User: How can an antibody grip a mostly helical surface where hydrophobic side chains lie among acidic and basic ones? The target is human nucleolar MIF4G domain-containing protein 1 (NOM1).

Target sequence: KKHVKGLLNRLSEPNMASISGQLEELYMAHSRKDMNDTLTSALMGACVTASAMPSRLMMEHVLLVSILHHTVGIEVGAHFLEAVVRKFDAIYKYGSEGKECDNLFTVIAHLYNFHVVQSLLIFDILKKLIGTFTEKDIELILLMLKNVGFSLRKDDALSLKELITEAQTKASGAGSEFQDQTRIRFMLETMLALKNND

Starting antibody Fv: VH: QVQLVQSGAEVKKPGSSVKVSCKASGGPFDVHAMHWVRQAPGQGLEWIGRIIPPIDIANYNQKFKGRATITADKSTSTAYMELSSLRSEDTAVYYCARDDIYGNTFDIWGQGTLVTVSS VL: QIQLTQSPSSLSASVGDRVTITCSASQSIHYMYWYQQKPGKAPKAWIYSASSLESGVPSRFSGSGSGTDYTLTISSLQPEDFATYYCQQYYRYPLTFGGGTKVEIK

A model of the two together, with the target as the first chain:
Amino acid sequence: KKHVKGLLNRLSEPNMASISGQLEELYMAHSRKDMNDTLTSALMGACVTASAMPSRLMMEHVLLVSILHHTVGIEVGAHFLEAVVRKFDAIYKYGSEGKECDNLFTVIAHLYNFHVVQSLLIFDILKKLIGTFTEKDIELILLMLKNVGFSLRKDDALSLKELITEAQTKASGAGSEFQDQTRIRFMLETMLALKNND
Amino acid sequence: QVQLVQSGAEVKKPGSSVKVSCKASGGPFDVHAMHWVRQAPGQGLEWIGRIIPPIDIANYNQKFKGRATITADKSTSTAYMELSSLRSEDTAVYYCARDDIYGNTFDIWGQGTLVTVSS
Amino acid sequence: QIQLTQSPSSLSASVGDRVTITCSASQSIHYMYWYQQKPGKAPKAWIYSASSLESGVPSRFSGSGSGTDYTLTISSLQPEDFATYYCQQYYRYPLTFGGGTKVEIK
Repeated sequence: KKHVKGLLNRLSEPNMASISGQLEELYMAHSRKDMNDTLTSALMGACVTASAMPSRLMMEHVLLVSILHHTVGIEVGAHFLEAVVRKFDAIYKYGSEGKECDNLFTVIAHLYNFHVVQSLLIFDILKKLIGTFTEKDIELILLMLKNVGFSLRKDDALSLKELITEAQTKASGAGSEFQDQTRIRFMLETMLALKNND
Repeated sequence: QVQLVQSGAEVKKPGSSVKVSCKASGGPFDVHAMHWVRQAPGQGLEWIGRIIPPIDIANYNQKFKGRATITADKSTSTAYMELSSLRSEDTAVYYCARDDIYGNTFDIWGQGTLVTVSS
Repeated sequence: QIQLTQSPSSLSASVGDRVTITCSASQSIHYMYWYQQKPGKAPKAWIYSASSLESGVPSRFSGSGSGTDYTLTISSLQPEDFATYYCQQYYRYPLTFGGGTKVEIK
């Protein structure tokens, strides 16, 4: 619906309560399916682009999802995350030009920070990336930790410590296969800084 | 209208293996986590593990380490749970349950599969 | 692993009574989840995120709590509320359930 796109185009921190309230009213006036389809499509178009999205703007869009997830119902976040996961599978597996994969990971990070998804999903994603351990995977690990590392340590320091141990073990076994050890070393340093609250 | 339909009841001997299937219909399979939970007769619920098909990673209750294997086939929208080295205490109804991976609730459950292990 | 202790294990109450079920976690968690199970049926999601009702759950049900102590309350018990209720944590692996509380109508 073009009204939803208009509201999203105006979204900012000062008007968040007004825009979320108007969206809540639309949810009461229209089918939940139609609203979820429309909102998710508009948000995906705004957040998942080939160019890097400004961090604050992306955060504001995901915060809106979190508000509606908690005020309208969990189906709002579920429908949006369904689209994110489907798009991620396509982009991660086959690659993309530009920043689409980075933007998707940042969306997932914000969904965790705003309590739409829980830490177990984030740890599972990181465990997968450590397991496959490609140059792209290392960059995605760093991106995720940049956005959620403090929250993960606060939420589950033990699981974070176990994850770091897995990364250290993998890095040791794969050292001779990589041409550039600098990014692996930086990843490990970043993880250790998070463990030590540095 | 997502529904989870499980394979039929099985009777097994100790030491053997069982593989229970869980087919999703009426909605997407490839974007949700699938859990396996069992319930022995007259007992409570016990989590076995989960798989997240989009990233192909499974996590298991340590109690079942080495005995349980959870897999998914996206082309048939079917999840599987295989339990090996069966014992009489593995007699239970085995459920698959869908999780939207964000709400952390098991919103849709299969009908259950009774596995009886007896000599 | 996080142990969940439900209390009581069973109870009998009359229609119209207020019923409270408690669930204590062995360590602090963020949220508690509740399921209703009737004999011979799979469990049904009932309350998520400690206090939010699933779709179709009557408003006489409520959940509350934080940290280690959580409750499910039925404000005015009805005959259809006969079931076993399970609490569940989804905070850390392995996911665990409470032992269940069987609610019987007098």

Model: It has to cover nonpolar surface while compensating the charged groups it shields from water. Everything said here about binding rests on computed structures and computed assessments of their interfaces, with nothing measured. Numbering runs sequentially along each chain. Binder residues are marked heavy or light, and all others belong to NOM1.

User: What does heavy p.Tyr102Trp, in CDR-H3, do in the first round?

Model: It is predicted to be harmless, with no clear gain. Both rings touch Val116 and Val117, but tryptophan trades Ala78 and Leu81 for His69 and Ile74. One patch of packing seems to replace another of similar value. The starting design remains the running best.

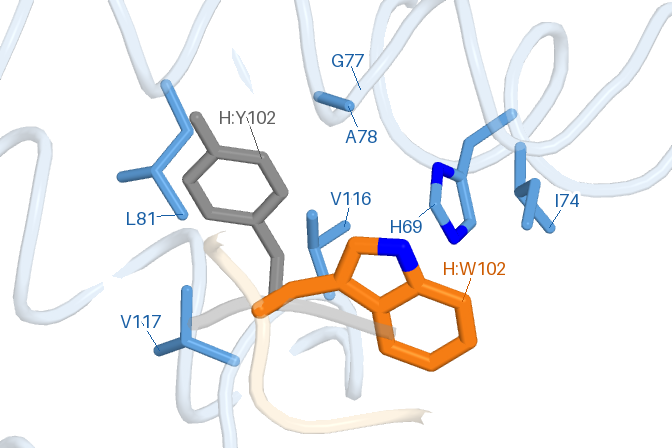
Heavy p.Tyr102Trp, with the old side chain gray, the new one orange, and target residues, including His69, Ile74 and Val116, blue. Dashes in these pictures mark polar contacts in a single prediction; the description keeps to bonds found in a majority of the models.

User: And light p.Tyr93Lys, in CDR-L3?

Model: This substitution is predicted to destabilize the complex greatly and is dropped. The tyrosine lies against Leu120 and Asp124 and hydrogen-bonds to the latter. With lysine, the binder has no reliable placement. A positive charge might seem suited to Asp124, but it probably cannot replace the ring's broad packing surface.

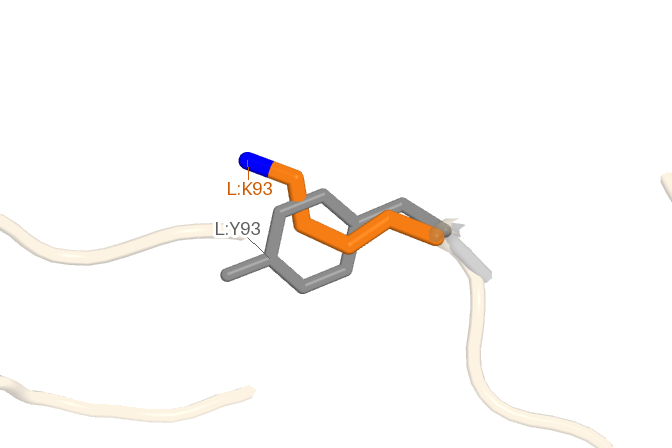
Light p.Tyr93Lys, with the old binder laid onto the new pose and no target residue near enough to draw.

User: How does heavy p.Pro54Ile fare in CDR-H2?

Model: It is predicted to be helpful and becomes the running best. Proline touches Val85, while isoleucine also reaches Asp89. That extra reach may outweigh the losses elsewhere, which include some CDR-H3 packing and the salt bridge from heavy Lys74 to Asp89.

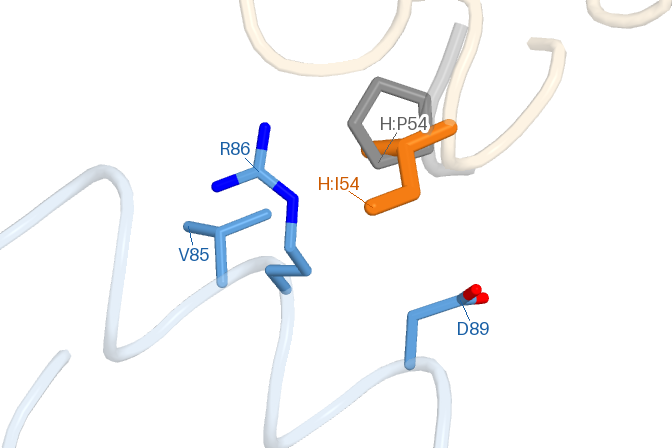
Heavy p.Pro54Ile beside target Val85, Arg86 and Asp89.

User: What about its neighbor, with heavy p.Ile55Arg?

Model: Arginine is predicted to be very harmful, so isoleucine stays. The original side chain rests on Asp124 and Ile125, and the residue has a backbone hydrogen bond with Lys128. The variant's pose is too uncertain to interpret, though a long, charged side chain plausibly suits this partly nonpolar spot poorly.

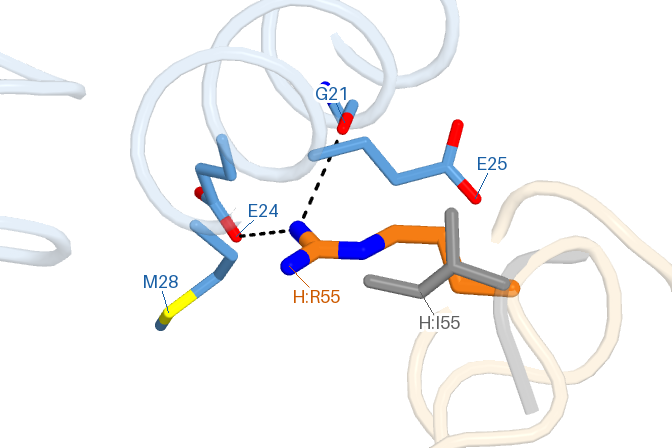
Heavy p.Ile55Arg, with the old binder overlaid on the new pose, near target Gly21, Glu24, Glu25 and Met28.

User: Back in CDR-H3, what follows from heavy p.Tyr102Ile?

Model: Predicted stability is about the same, and the running best stands. In this background tyrosine contacts Leu81 and Leu121, whereas isoleucine meets Gly77, Ala78, Leu81 and Val116. Together with the tryptophan result, this suggests that the position accepts several hydrophobic shapes.

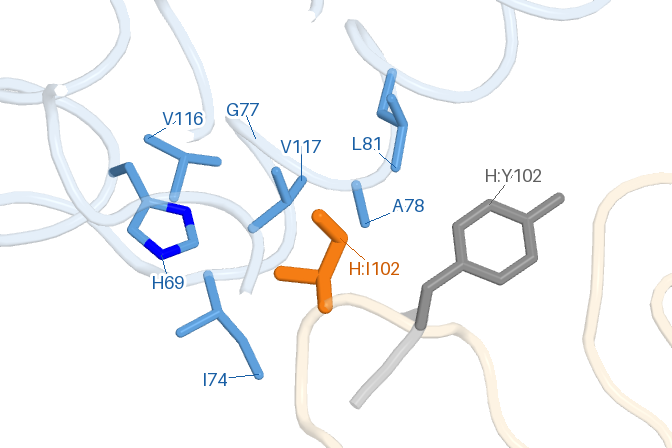
Heavy p.Tyr102Ile, with the old binder overlaid on the new pose, among target Gly77, Ala78, Leu81 and Val116.

User: What happens with heavy p.Ile55Glu in CDR-H2?

Model: The complex is predicted to be strongly destabilized, and the substitution is discarded. No dependable pose replaces the one in which isoleucine covers Asp124 and Ile125. Since both charge signs fare badly, the likely problem is burying a charge here at all.

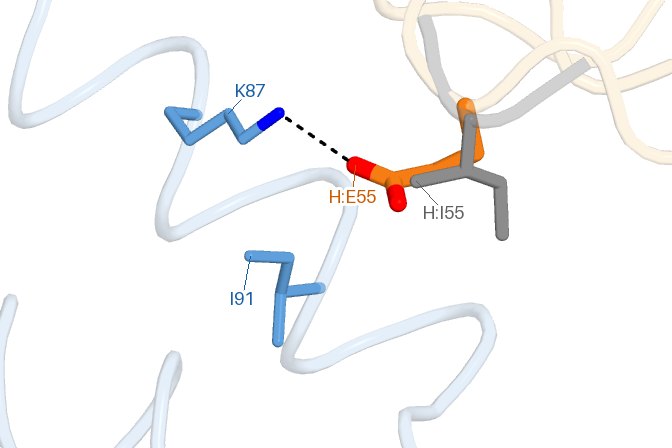
Heavy p.Ile55Glu, with the old binder overlaid on the new pose, near target Lys87 and Ile91.

User: And heavy p.Ile55Phe at the same position?

Model: Phenylalanine is predicted to stabilize the complex, and it joins heavy Ile54 in the running best. It keeps the Ile125 contact and the backbone hydrogen bond with Lys128, while exchanging Asp124 for Val85. A larger, uncharged ring appears well suited to spanning these hydrophobic residues. Elsewhere, light Tyr33 gains a hydrogen bond to Gln118, although some neighboring CDR-H2 packing is lost.

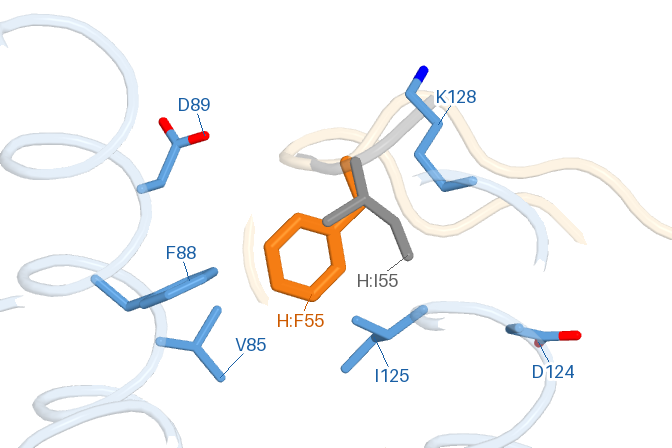
Heavy p.Ile55Phe among target Val85, Phe88, Ile125 and Lys128.

User: This round combines heavy p.Asp30Trp + heavy p.Asp100His + light p.Tyr90Asn, in CDR-H1, CDR-H3 and CDR-L3. What results?

Model: The set is predicted to be harmless but no better, and is not carried forward. Heavy Trp30 only grazes Arg86, where aspartate forms a salt bridge. Heavy His100 firms up a marginal contact with Ala78 and hydrogen-bonds to Glu75. Light Asn90 gives up tyrosine's packing against Leu120 for a hydrogen bond to Gln118. Gains and losses may cancel, but their separate effects are unknown.

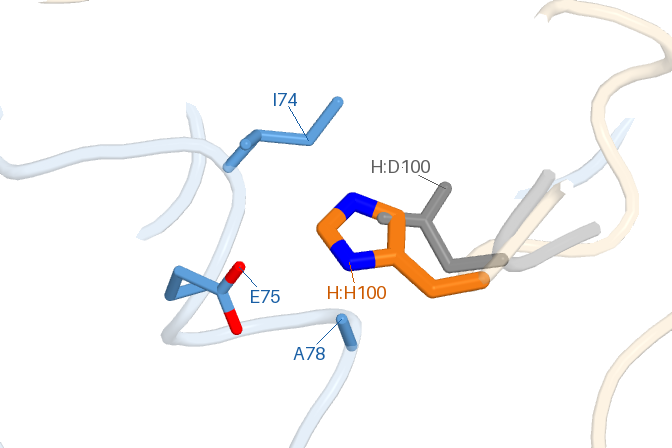
Heavy p.Asp100His beside target Ile74, Glu75 and Ala78.

User: What of heavy p.Tyr102Phe + heavy p.Gly103Tyr + light p.Arg92Phe, in CDR-H3 and CDR-L3?

Model: Together they are predicted to be harmful, so none is kept. Heavy Phe102 adds Val85 and Leu121 to the Leu81 contact. Heavy Tyr103 reaches His69, Ile74, Gly77 and Ala78, where glycine has no consistent partner. However, light Phe92 touches Asp156 without arginine's salt bridge, and heavy Phe55 loses its backbone hydrogen bond with Lys128. Those polar losses may outweigh the added packing, though no single substitution can be blamed.

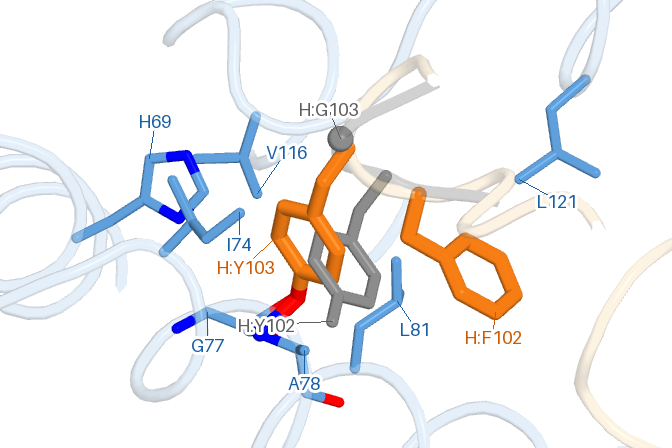
Heavy p.Tyr102Phe + heavy p.Gly103Tyr among target His69, Ile74, Ala78, Leu81 and Leu121.

User: How about heavy p.Ile57Lys, in CDR-H2?

Model: It is predicted to destabilize the complex severely, leaving the running best unchanged. Isoleucine sits against Asp124 and Lys128, while the lysine variant cannot be placed with confidence. Lost nonpolar packing and repulsion from Lys128 are possible reasons.

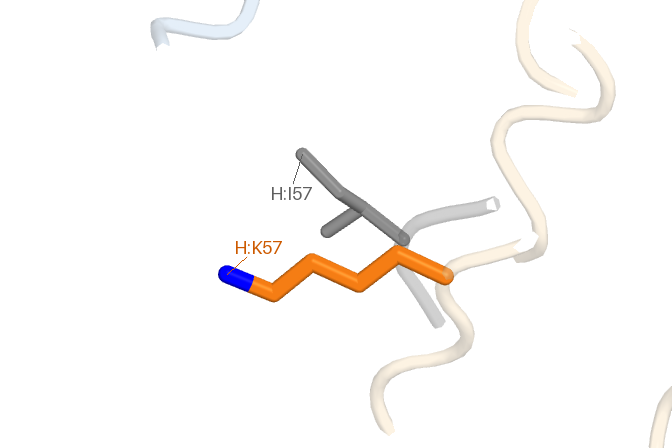
Heavy p.Ile57Lys, with the old binder laid onto the new pose and no target residue within drawing range.

User: And heavy p.Pro28Gln + heavy p.Ile57Lys + heavy p.Asp100His, one in each heavy CDR?

Model: This combination is predicted to be very harmful and is set aside. Heavy Gln28 turns proline's faint contacts into packing with Glu82 and a hydrogen bond to Arg86, and heavy His100 settles against Ile74 and Ala78. Yet heavy Lys57 leaves Lys128 and scarcely reaches Asp124. Nearby, heavy Phe55 loses Ile125 and its bond with Lys128, and heavy Asn59 loses its bond to Asp124. Given the previous round, the lysine is the likeliest cause.

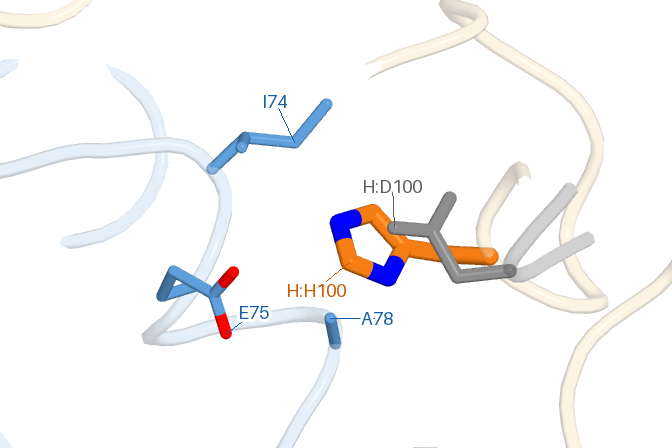
Heavy p.Asp100His near target Ile74, Glu75 and Ala78.

User: What comes of heavy p.Asp100Arg + heavy p.Ile101Leu + light p.Ser49Tyr, in CDR-H3 and CDR-L2?

Model: The trio is predicted to be helpful, and all three enter the running best. Where aspartate merely brushes Ala78, heavy Arg100 lies against it and forms a salt bridge with Glu82. Heavy Leu101 contacts His69, Ile74 and Ala78 in place of Leu81. Light Tyr49 covers His69 and His70 and hydrogen-bonds to His69, whereas serine makes no lasting contact. Better charge matching and wider coverage could both contribute, but the credit belongs to the group.

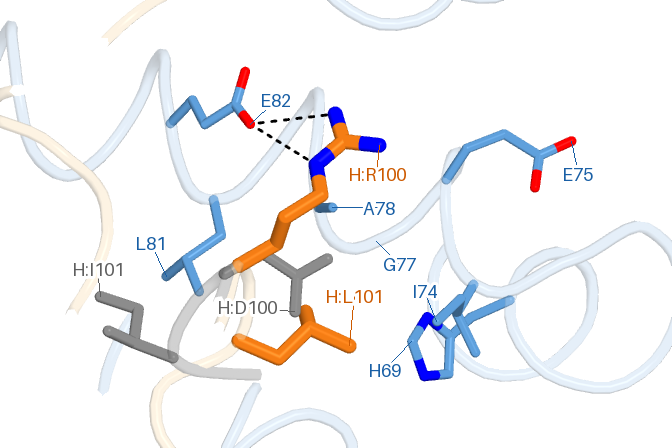
Heavy p.Asp100Arg + heavy p.Ile101Leu among target His69, Ile74, Ala78 and Glu82.

User: How does heavy p.Pro28Asn + heavy p.Leu101Ile, in CDR-H1 and CDR-H3, compare?

Model: The pair is predicted to be neutral and is not adopted. Heavy Asn28 hydrogen-bonds to Arg86, which proline hardly reaches. Heavy Ile101 keeps Ala78 and returns to Leu81, leaving His69 and Ile74. This hints that leucine is not essential to the previous gain, although the asparagine could be masking a loss.

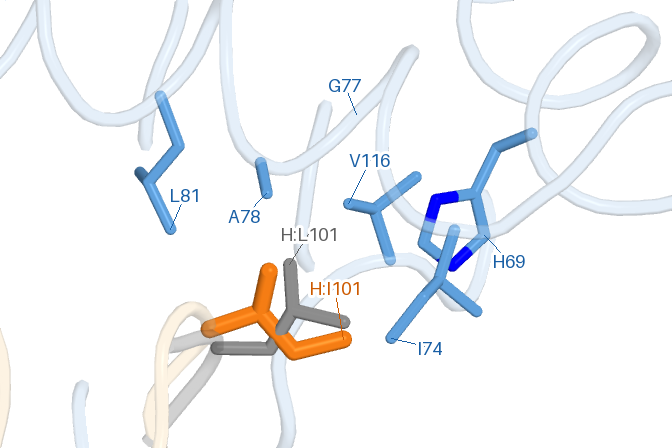
Heavy p.Leu101Ile among target His69, Ile74, Ala78 and Leu81.

User: What does heavy p.Ile57Asp do in CDR-H2?

Model: Aspartate is predicted to destabilize the complex, so isoleucine is retained. Packing against Asp124 and Lys128 gives way to a negative charge close to Asp124, and heavy Phe55 loses touch with Phe88 and Ile125. With an acid and a base both nearby, either charge probably meets repulsion, which would also fit the lysine result.

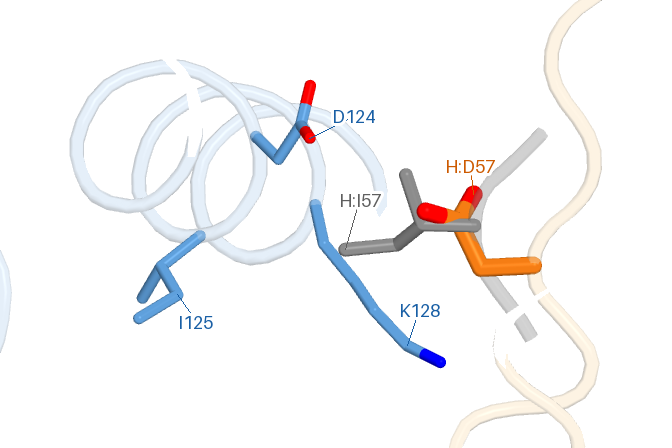
Heavy p.Ile57Asp beside target Asp124, Ile125 and Lys128.

User: Which design comes out best overall?

Model: It carries heavy p.Pro54Ile + heavy p.Ile55Phe + heavy p.Asp100Arg + heavy p.Ile101Leu + light p.Ser49Tyr. Its complex is predicted to be far more stable than the starting one, and its interface is modelled with confidence.

Final sequence: VH: QVQLVQSGAEVKKPGSSVKVSCKASGGPFDVHAMHWVRQAPGQGLEWIGRIIPIFDIANYNQKFKGRATITADKSTSTAYMELSSLRSEDTAVYYCARDRLYGNTFDIWGQGTLVTVSS VL: QIQLTQSPSSLSASVGDRVTITCSASQSIHYMYWYQQKPGKAPKAWIYYASSLESGVPSRFSGSGSGTDYTLTISSLQPEDFATYYCQQYYRYPLTFGGGTKVEIK

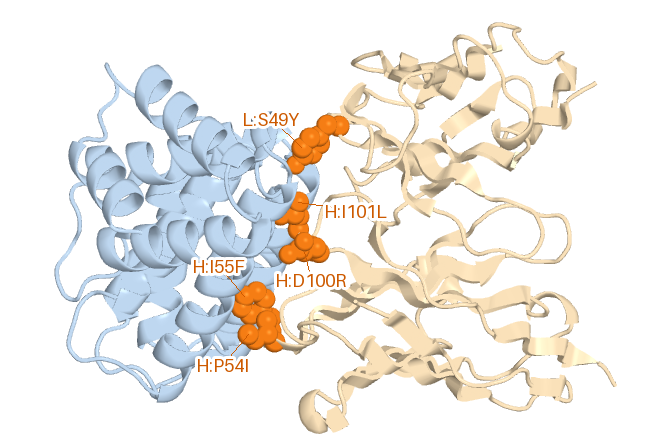
The whole final complex, with the target pale blue, the binder pale orange, and side chains that differ from the start as orange spheres.

User: So what does this target want from a binder?

Model: The predictions favor a hydrophobic CDR-H2: heavy Ile54 by Val85, heavy Phe55 across Val85, Phe88 and Ile125, and heavy Ile57 against Asp124 and Lys128. They also favor keeping light Tyr93 on Leu120 and Asp124.

Polar partners surround this core in the modelled complex, though none is tested alone. Heavy Arg50 and heavy Asn59 engage Asp124, heavy Asp30 pairs with Arg86, and light Arg92 with Asp156. Heavy Arg100 near Glu82, heavy Leu101 near Ile74 and light Tyr49 near His69 are favored as a set, while heavy position 102 tolerates varied hydrophobic side chains.

The predictions argue against either charge at heavy positions 55 and 57, against lysine at light position 93, and against assuming that extra aromatic packing makes up for lost salt bridges and hydrogen bonds.